# Mutating a nanobody against the flagellar protein FliT

The target is the flagellar protein FliT from Idiomarina baltica.

Target sequence: MKEALKQLQTLTQHFEQTVAAEDYAAAELALLQLEKHFTQLPDGWQNDDAIKTELLRVQETLTTYRQALQQAKDTAKDDISRLGKSKKGVKAYTK

Starting nanobody, numbered sequentially along its chain: EVQLVESGGGVVQPGGSLRLSCVASRIDVSLYINAWYRQTPGNQRDWLATIVFGGGTGYADSVKGRFTVSRDNAKNTVYLQMNSLRPEDTALYYCRDFLNDYWGQGTLVTVSS

Computed backbone of the complex, before any changes:
């Protein structure tokens, strides 16, 4: 449990740093590392308050990250709509 | 006020399969940790499976290899695919928003020959 918690704390801090730096390619990789570590948590992790606290930090950071990506997606959709007024059928950028 | 509604329970013979659904409202299932539990009369709720942000999954040893948790973000729904069912899988099955401690009402699964 102690080693799993230390690793989770390190991965969480890294994910937070990539989102704060707006390095979204790195943020995706950091999130994948967190997901892999989650599958390796020892039995009983569900009752560990320190583990739950770290997962709440991940959830908060993920919410920020997903909002930023949605705003970027909405901006691209608006720009494509303006460009498309004179040419129908230009396919939207979706990421 | 988050709502989680389970469905898909029923009666099945040993070796059979069922897929349970958990439809969420007022939460985005991709932003939350969703977990499945089951309960038999007189016992505590037992954790079975969890799906986390981005789709990572974890399973209890008792169901590993037989149960699969997944989600469909477009339908805001979490699923539990249950294969190779055994009489001891008979229980009331719940989905849960793990970090915020919201529970569904439960759906009954009966495995009987």
């Amino acid at each position: 449990m102690k080693e799993a918690l230390k690793q989770l704390q390190t991965l969480t801090q890294h994910f937070e740093q990539t989102v704060a730096a707006e390095d979204y390619a790195a943020a995706e990789l950091a999130l994948l590392q967190l997901e892999k570590h989650f599958t390796q948590l020892p039995d009983g992790w569900q009752n560990d308050d320190a583990i739950k606290t770290e997962l709440l930090r991940v959830q908060e950071t993920l919410t920020t990250y997903r909002q930023a990506l949605q705003q970027a997606k909405d901006t691209a959709k608006d720009d494509i709509s303006r460009l498309g007024k004179s040419k129908k059928g230009v396919k939207a950028y979706t990421k | 006020e988050v709502q989680l509604v389970e469905s898909g329970g029923g009666v099945v013979q040993p070796g059979g399969s069922l897929r349970l659904s958990c439809v969420a409202s007022r939460i985005d299932v991709s932003l939350y940790i969703n977990a499945w539990y089951r309960q038999t009369p007189g016992n505590q709720r037992d954790w079975l499976a969890t799906i986390v942000f981005g789709g990572g999954t974890g399973y209890a040893d008792s169901v590993k290899g037989r149960f699969t948790v997944s989600r469909d973000n477009a339908k805001n729904t979490v699923y539990l695919q249950m294969n190779s069912l055994r009489p001891e899988d008979t229980a009331l099955y719940y989905c849960r928003d793990f970090l915020n401690d919201y529970w569904g009402q439960g759906t009954l699964v009966t495995v009987s020959s």

All structures and binding effects described here were computed, and none was measured.

Candidate 1. Y32F+N100S yielded a binder predicted to grip the target less firmly than the starting design, which remained the parent sequence. The mutations removed a hydroxyl from CDR1 and shortened a polar side chain in CDR3. Neither design could be placed reliably on FliT, so contacts could not explain the difference.

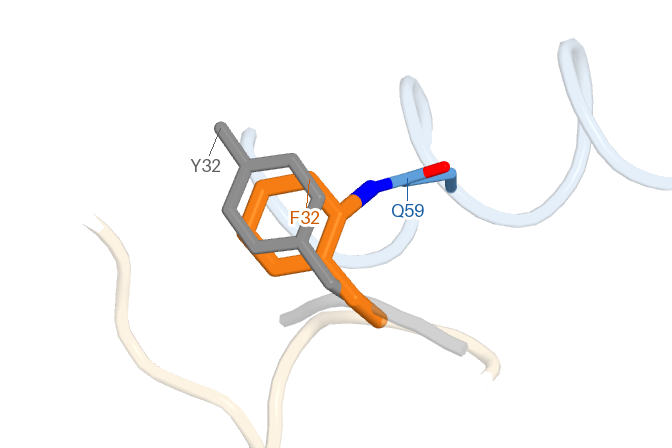
Y32F is shown near target Q59, with the old side chain in gray, the new one in orange and target residues in blue. In every panel, a dashed line is a polar contact in that particular model; the text goes by what most predictions agree on, which may be fewer bonds.

Candidate 2. The V52N+G54A variant was thought to leave the binder less able to bind the target. It made CDR2 position 52 polar and added a methyl group at 54. The binding mode remained uncertain, and both mutations were dropped.

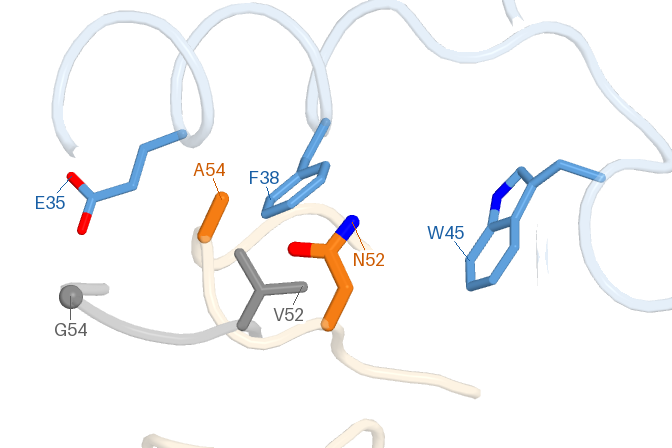
V52N+G54A is shown with target E35, F38 and W45.

Candidate 3. Relative to the parent sequence, F53N made the nanobody a poorer predicted binder. A small amide replaced an aromatic ring in CDR2, perhaps giving up useful hydrophobic surface, though there was no trustworthy complex to confirm this. F53 stayed.

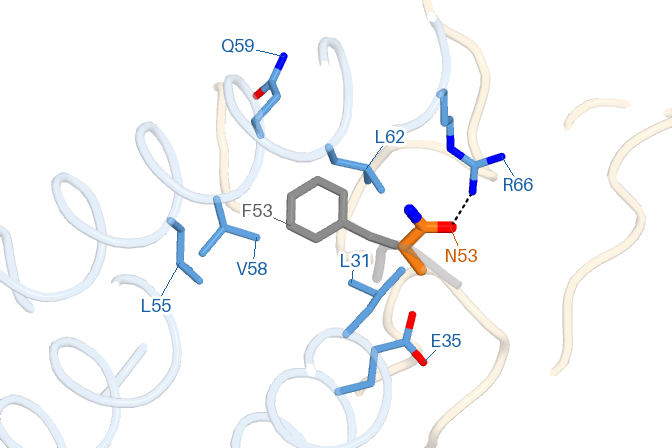
F53N is shown with target L31, E35, V58, Q59 and L62.

Candidate 4. Versus the parent sequence, V52L+G54R was predicted to bind better, and a defined binding mode emerged. The binder's L52 lay against target E35 and F38. Its R54 formed a salt bridge with target E28, rested along target L31 and E35, and hydrogen-bonded to E35 through its backbone. Arginine plausibly suited this stretch of helix because its long stem can cover nonpolar atoms while its charged tip reaches an acid. The pair became the new parent sequence, with neither mutation's share yet known.

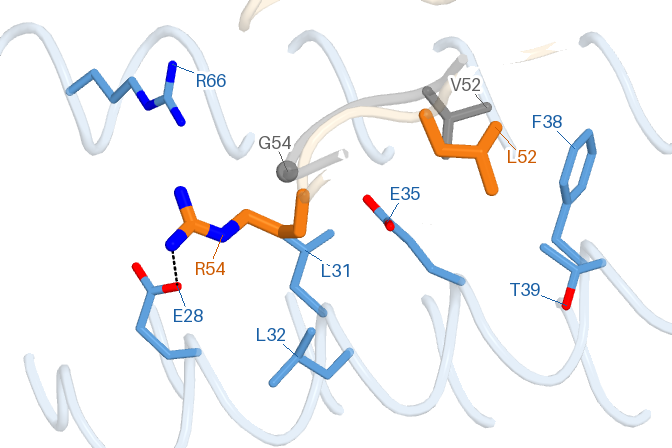
V52L+G54R is shown with target E28, L31, E35 and F38.

Candidate 5. Within the binder, the L52D+R54E change greatly decreased predicted affinity. The model no longer settled on a complex in which to find the contacts of L52 and R54. Both new carboxylates would have faced an acidic surface bearing target E28 and E35, so repulsion and lost packing were likely causes. The parent sequence was kept.

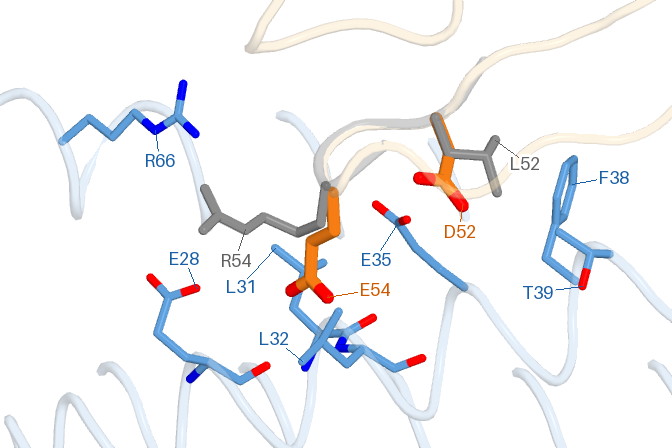
L52D+R54E is overlaid on the parent's pose, with target E28, L31, E35 and F38.

Candidate 6. Grafting Y32L+L99H onto the parent sequence loosened its predicted grip. In the parent, the binder's Y32 only grazed target Q59, while its L99 in CDR3 nestled against target L55, L56 and Q59. The variant had no dependable placement. A polar histidine may have suited the leucine patch poorly, but the loss of Y32 could also have been responsible. Neither mutation was retained.

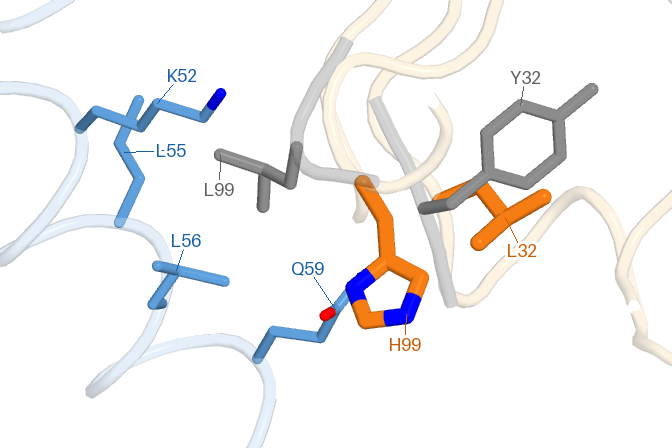
Y32L+L99H is overlaid on the parent's pose, with target K52, L55, L56 and Q59.

Candidate 7. G58N+L99F yielded a binder predicted to grip the target far more firmly, and it became the parent sequence. In CDR2, G58 had made no lasting contact, whereas N58 lay against target F38 and W45 and hydrogen-bonded to W45 and to the backbone of target F38 and L41. An amide both donates and accepts hydrogen bonds, which suits the exposed backbone where a helix ends. The binder's F99 still covered target L55 and L56 but touched K52 instead of Q59. Elsewhere, the backbones of binder I33 and D61 gained hydrogen bonds to target Q59 and D43, respectively, while binder S30 and L31 lost theirs to target R66 and Q59. The gain could not be divided between the mutations.

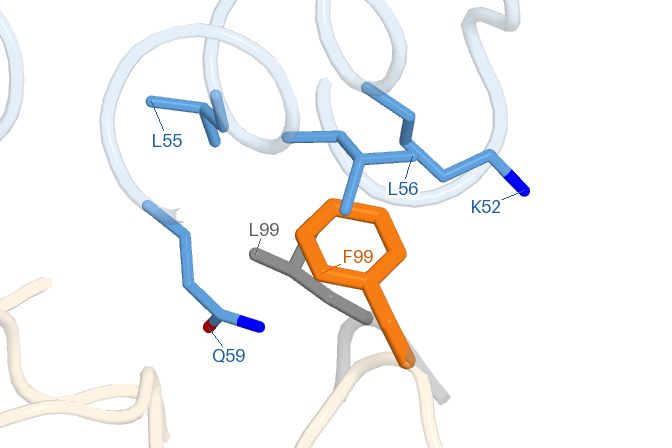
L99F is shown with target K52, L55, L56 and Q59.

Candidate 8. The L52Y+F99L variant was thought to leave the binder much less able to bind, and was discarded. The binder's Y52 added target T39 to the E35 and F38 contacts that leucine had made, while L99 traded target K52 for Q59. The nanobody shifted, losing the hydrogen bond from I33 to target Q59 and the contact of framework W47 with target W45 and Q46. The larger ring at 52 may have displaced it, though the two effects were not separated here.

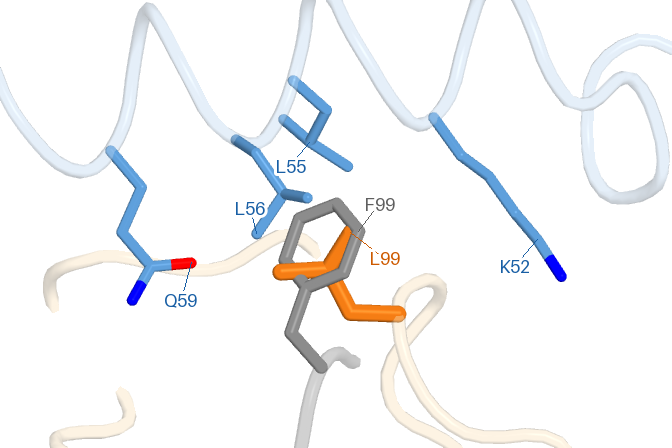
F99L is shown with target K52, L55, L56 and Q59.

Candidate 9. Relative to the parent sequence, F53W+N58G made the nanobody a much poorer predicted binder. The binder's W53 covered target L31, V58 and L62 as F53 had, exchanging a side contact with Q59 for one with E35. Glycine at 58 gave up all of the asparagine's interactions, and binder G55 and D61 lost their backbone hydrogen bonds to target E35 and D43. Position 58 therefore seemed the likelier cause, and the parent sequence stood.

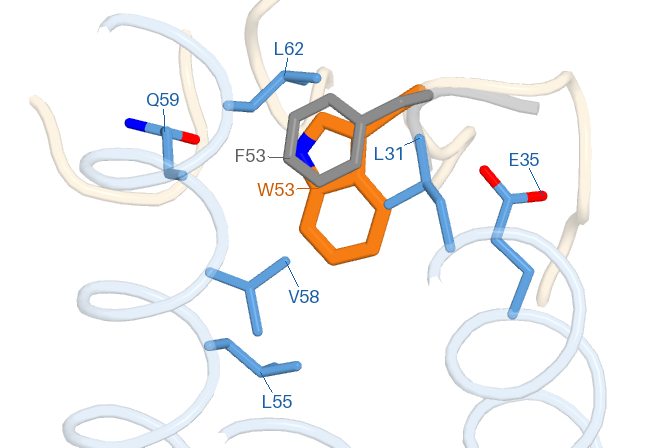
F53W is shown with target L31, E35, V58, Q59 and L62.

Candidate 10. Versus the parent sequence, R54S+G56P was predicted to bind far worse. The binder's S54 hydrogen-bonded to target E35 but lost the arginine's salt bridge to E28 and its cover of target L31 and L32. Proline has no backbone NH, and P56 merely touched target E35 where G56 had hydrogen-bonded to it. Either loss could have mattered, and neither mutation was kept.

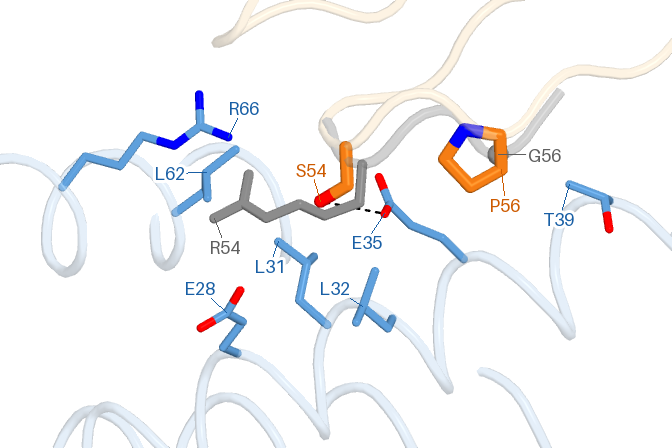
R54S+G56P is shown with target E28, L31, L32 and E35.

Candidate 11. Within the binder, the L31D change increased predicted affinity. This CDR1 leucine had leaned on target L62 and R66. The aspartate let go of L62 but stayed against R66 and formed a salt bridge with it. Pairing with that charge was apparently worth more than the hydrophobic contact, and this design became the parent sequence.

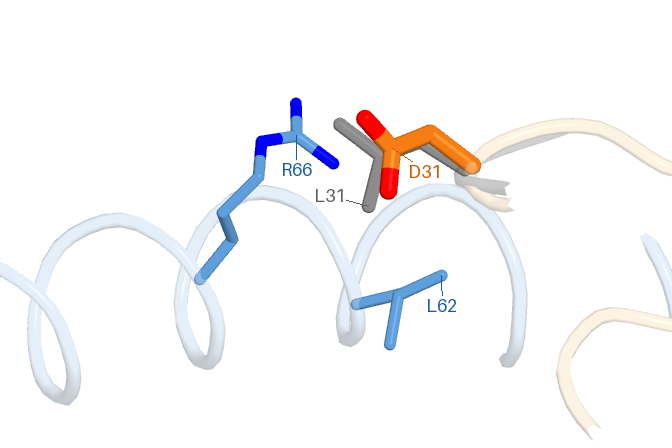
The binder's L31D is shown with target L62 and R66.

Candidate 12. Grafting N58S onto the parent sequence loosened its predicted grip. Serine preserved the contact with target F38 and W45, including the hydrogen bond to W45. It lost the hydrogen bonds that N58 made in this parent to the backbone of target F38, T39 and L41, probably because a short hydroxyl could not span those groups. As a lone mutation, it pointed to the value of the amide, which was retained.

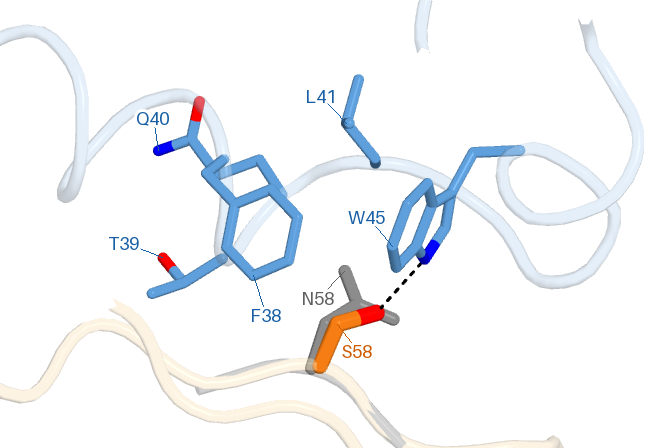
N58S is shown with target F38, T39, L41 and W45.

Candidate 13. Y32D+F99W yielded a binder predicted to grip the target far less firmly. The binder's D32 lost the tyrosine's faint touch on target Q59, and W99 met target L55 and Q59 where F99 had covered K52, L55 and L56. The binder moved, separating its I33, W47 and T50 from target Q59, W45 and F38, respectively. The indole may have been too bulky, but the CDR1 mutation could equally have caused the shift. Both were dropped.

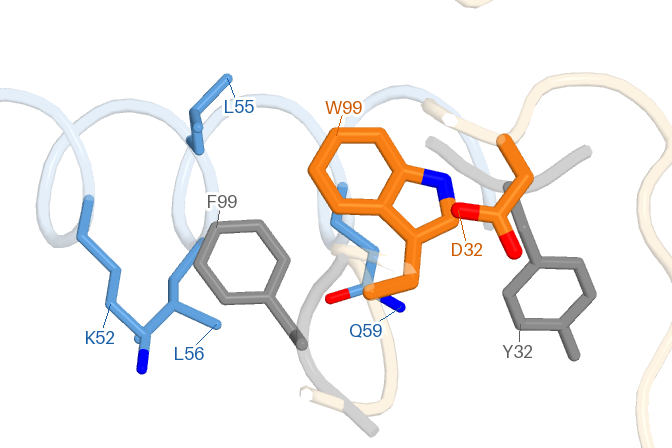
Y32D+F99W is shown with target K52, L55, L56 and Q59.

Candidate 14. The R54G variant was thought to leave the binder much less able to bind. Glycine kept the backbone hydrogen bond to target E35, but the salt bridge to E28 and the packing along target L31, L32 and E35 disappeared, as did the bond from binder T57 to target T39. This isolated the arginine side chain as a major predicted contributor, consistent with the results for the alanine, glutamate and serine variants. R54 stayed.

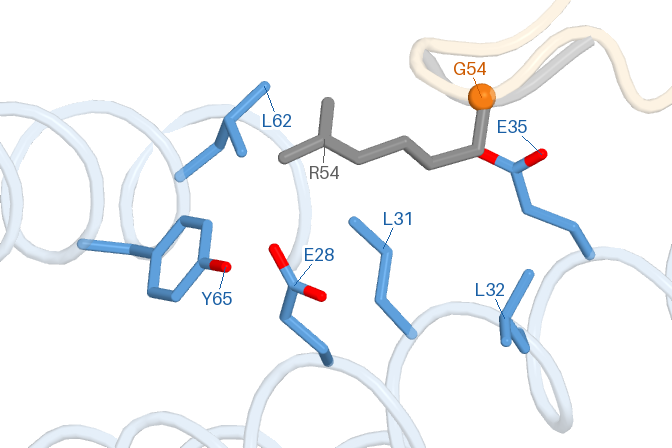
R54G is shown with target E28, L31, L32 and E35.

Candidate 15. Relative to the parent sequence, L52Y made the nanobody a much poorer predicted binder and was not adopted. Tyrosine again reached target T39 as well as E35 and F38, and again binder I33 and W47 lost their hold on target Q59, W45 and Q46. This mutation alone could thus account for the drop in candidate 8. The ring seemed to gain local contact at the expense of fit elsewhere.

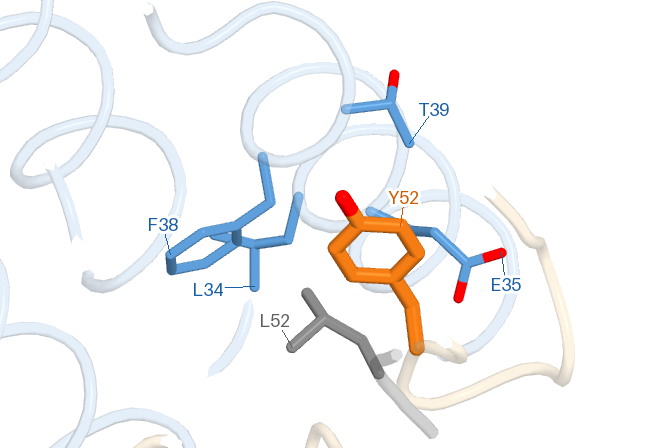
L52Y is shown with target L34, E35, F38 and T39.

Candidate 16. Versus the parent sequence, D31R+F53W was predicted to bind about equally well, so the parent was kept. The binder's R31 still touched target R66, but neighboring positive charges replaced the salt bridge. Its W53 preserved the contacts of F53, reached target L31 and added a hydrogen bond to target Q59. A gain at 53 may have offset a cost at 31, although neither was tested alone. Evidently the salt bridge was dispensable in this combination.

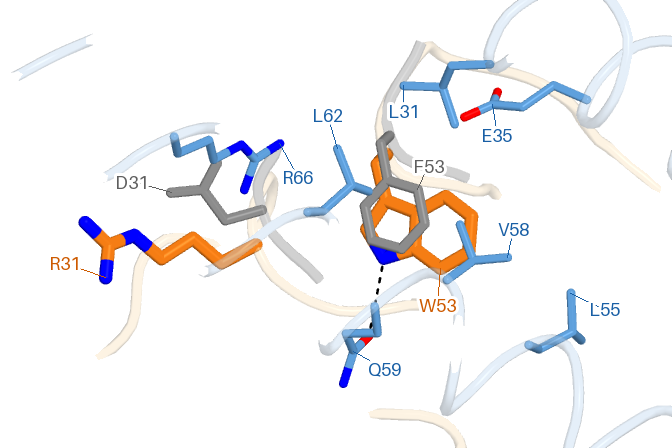
D31R+F53W is shown with target L31, V58, Q59, L62 and R66.

Candidate 17. Within the binder, the F98D+F99I change sharply decreased predicted affinity. In CDR3, F98 had spread across target W45, Q46 and K52, whereas D98 touched only W45 and formed no salt bridge with the lysine. The binder's I99 kept target L55 and L56 but exchanged K52 for Q59, and binder W47 and T50 came away from target W45. Broad rings probably covered this surface better than the smaller replacements, and both phenylalanines stayed.

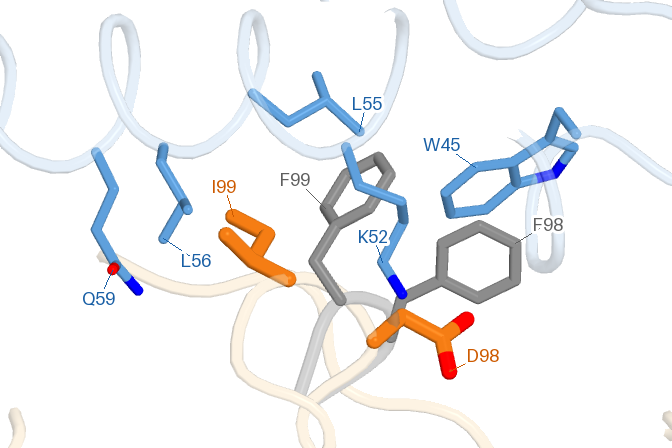
F98D+F99I is shown with the parent laid onto the new pose, beside target W45, K52, L55, L56 and Q59.

Candidate 18. Grafting Y32D onto the parent sequence greatly loosened its predicted grip. Locally, only a glancing contact with target Q59 vanished, too little to explain the result. Yet the binder shifted, losing the same I33, W47 and T50 contacts as in candidate 13, and a new salt bridge from binder D28 to target R66 did not compensate. Y32, which was retained, may support the shape of CDR1. The drop in candidate 13 therefore could not be pinned on F99W.

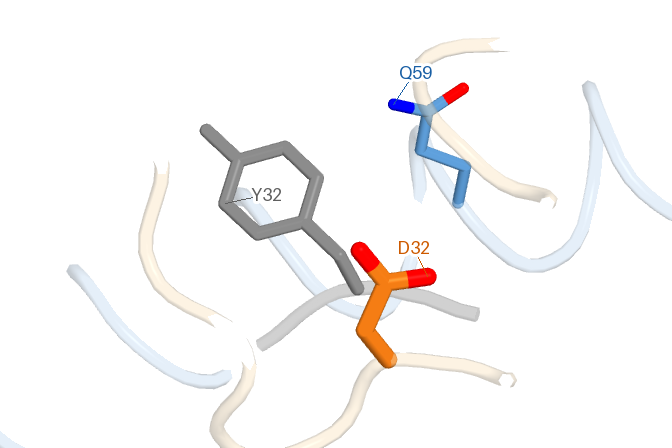
Y32D is shown with target Q59.

Candidate 19. Y32G+N58K yielded a binder predicted to grip the target far less firmly, and was set aside. The binder's G32 made no persistent contact. Its K58 kept a hydrogen bond to the backbone of target L41 and gained a salt bridge to D43, but abandoned target F38, T39 and W45. The binder shifted much as it had with Y32D, so either mutation could have contributed.

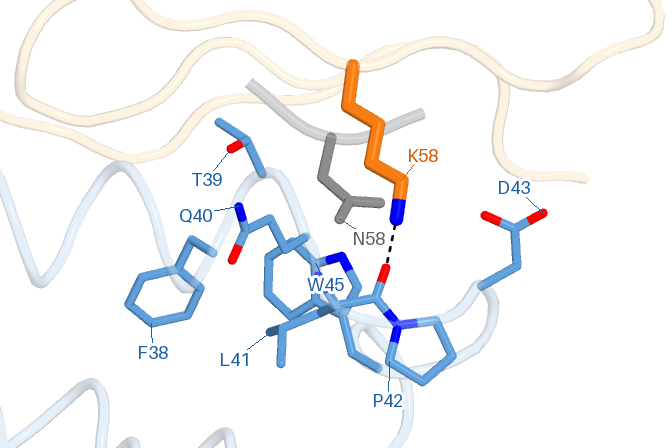
N58K is shown with target F38, T39, L41, D43 and W45.

The best design overall was candidate 11, carrying L31D+V52L+G54R+G58N+L99F. It was predicted to bind far better than the starting nanobody, with a confidently modelled interface.

Final sequence: EVQLVESGGGVVQPGGSLRLSCVASRIDVSDYINAWYRQTPGNQRDWLATILFRGGTNYADSVKGRFTVSRDNAKNTVYLQMNSLRPEDTALYYCRDFFNDYWGQGTLVTVSS

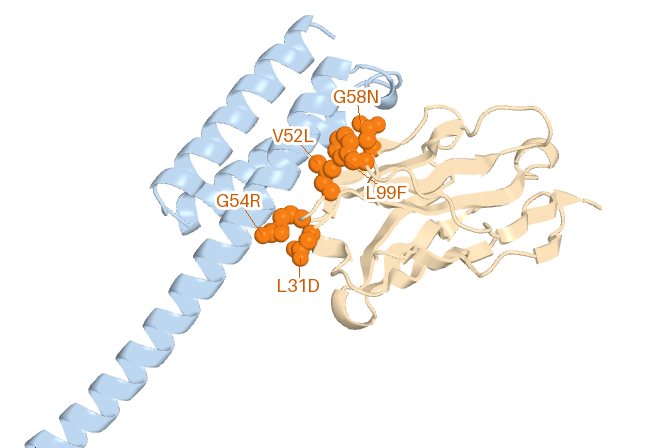
The final complex is shown with the target in pale blue, the binder in pale orange and the side chains that differ from the start as orange spheres.

Against this largely helical face of FliT, the predictions favored an interface centered on CDR2. The clearest preferences were arginine at binder position 54, pairing with target E28 and covering L31 and L32; leucine at 52, against target E35 and F38; and asparagine at 58, bonding to target W45 and the backbone around F38 to L41. The binder's backbone from 53 to 56 hydrogen-bonded to target E35, arguing for keeping the glycines at 55 and 56. An aromatic residue at 53 suited target V58, Q59 and L62.

Outside CDR2, the predictions favored aspartate over leucine at binder position 31, facing target R66, and tyrosine at 32 despite its scant contact. Phenylalanines at 98 and 99 covered target W45, K52, L55 and L56, though neither was tested alone. The models disfavored acids at 52 and 54 together, tyrosine at 52, and shorter side chains at 54 or 58. New local contacts repeatedly failed to rescue predicted binding when binder I33 lost its hydrogen bond to target Q59 and binder W47 left target W45.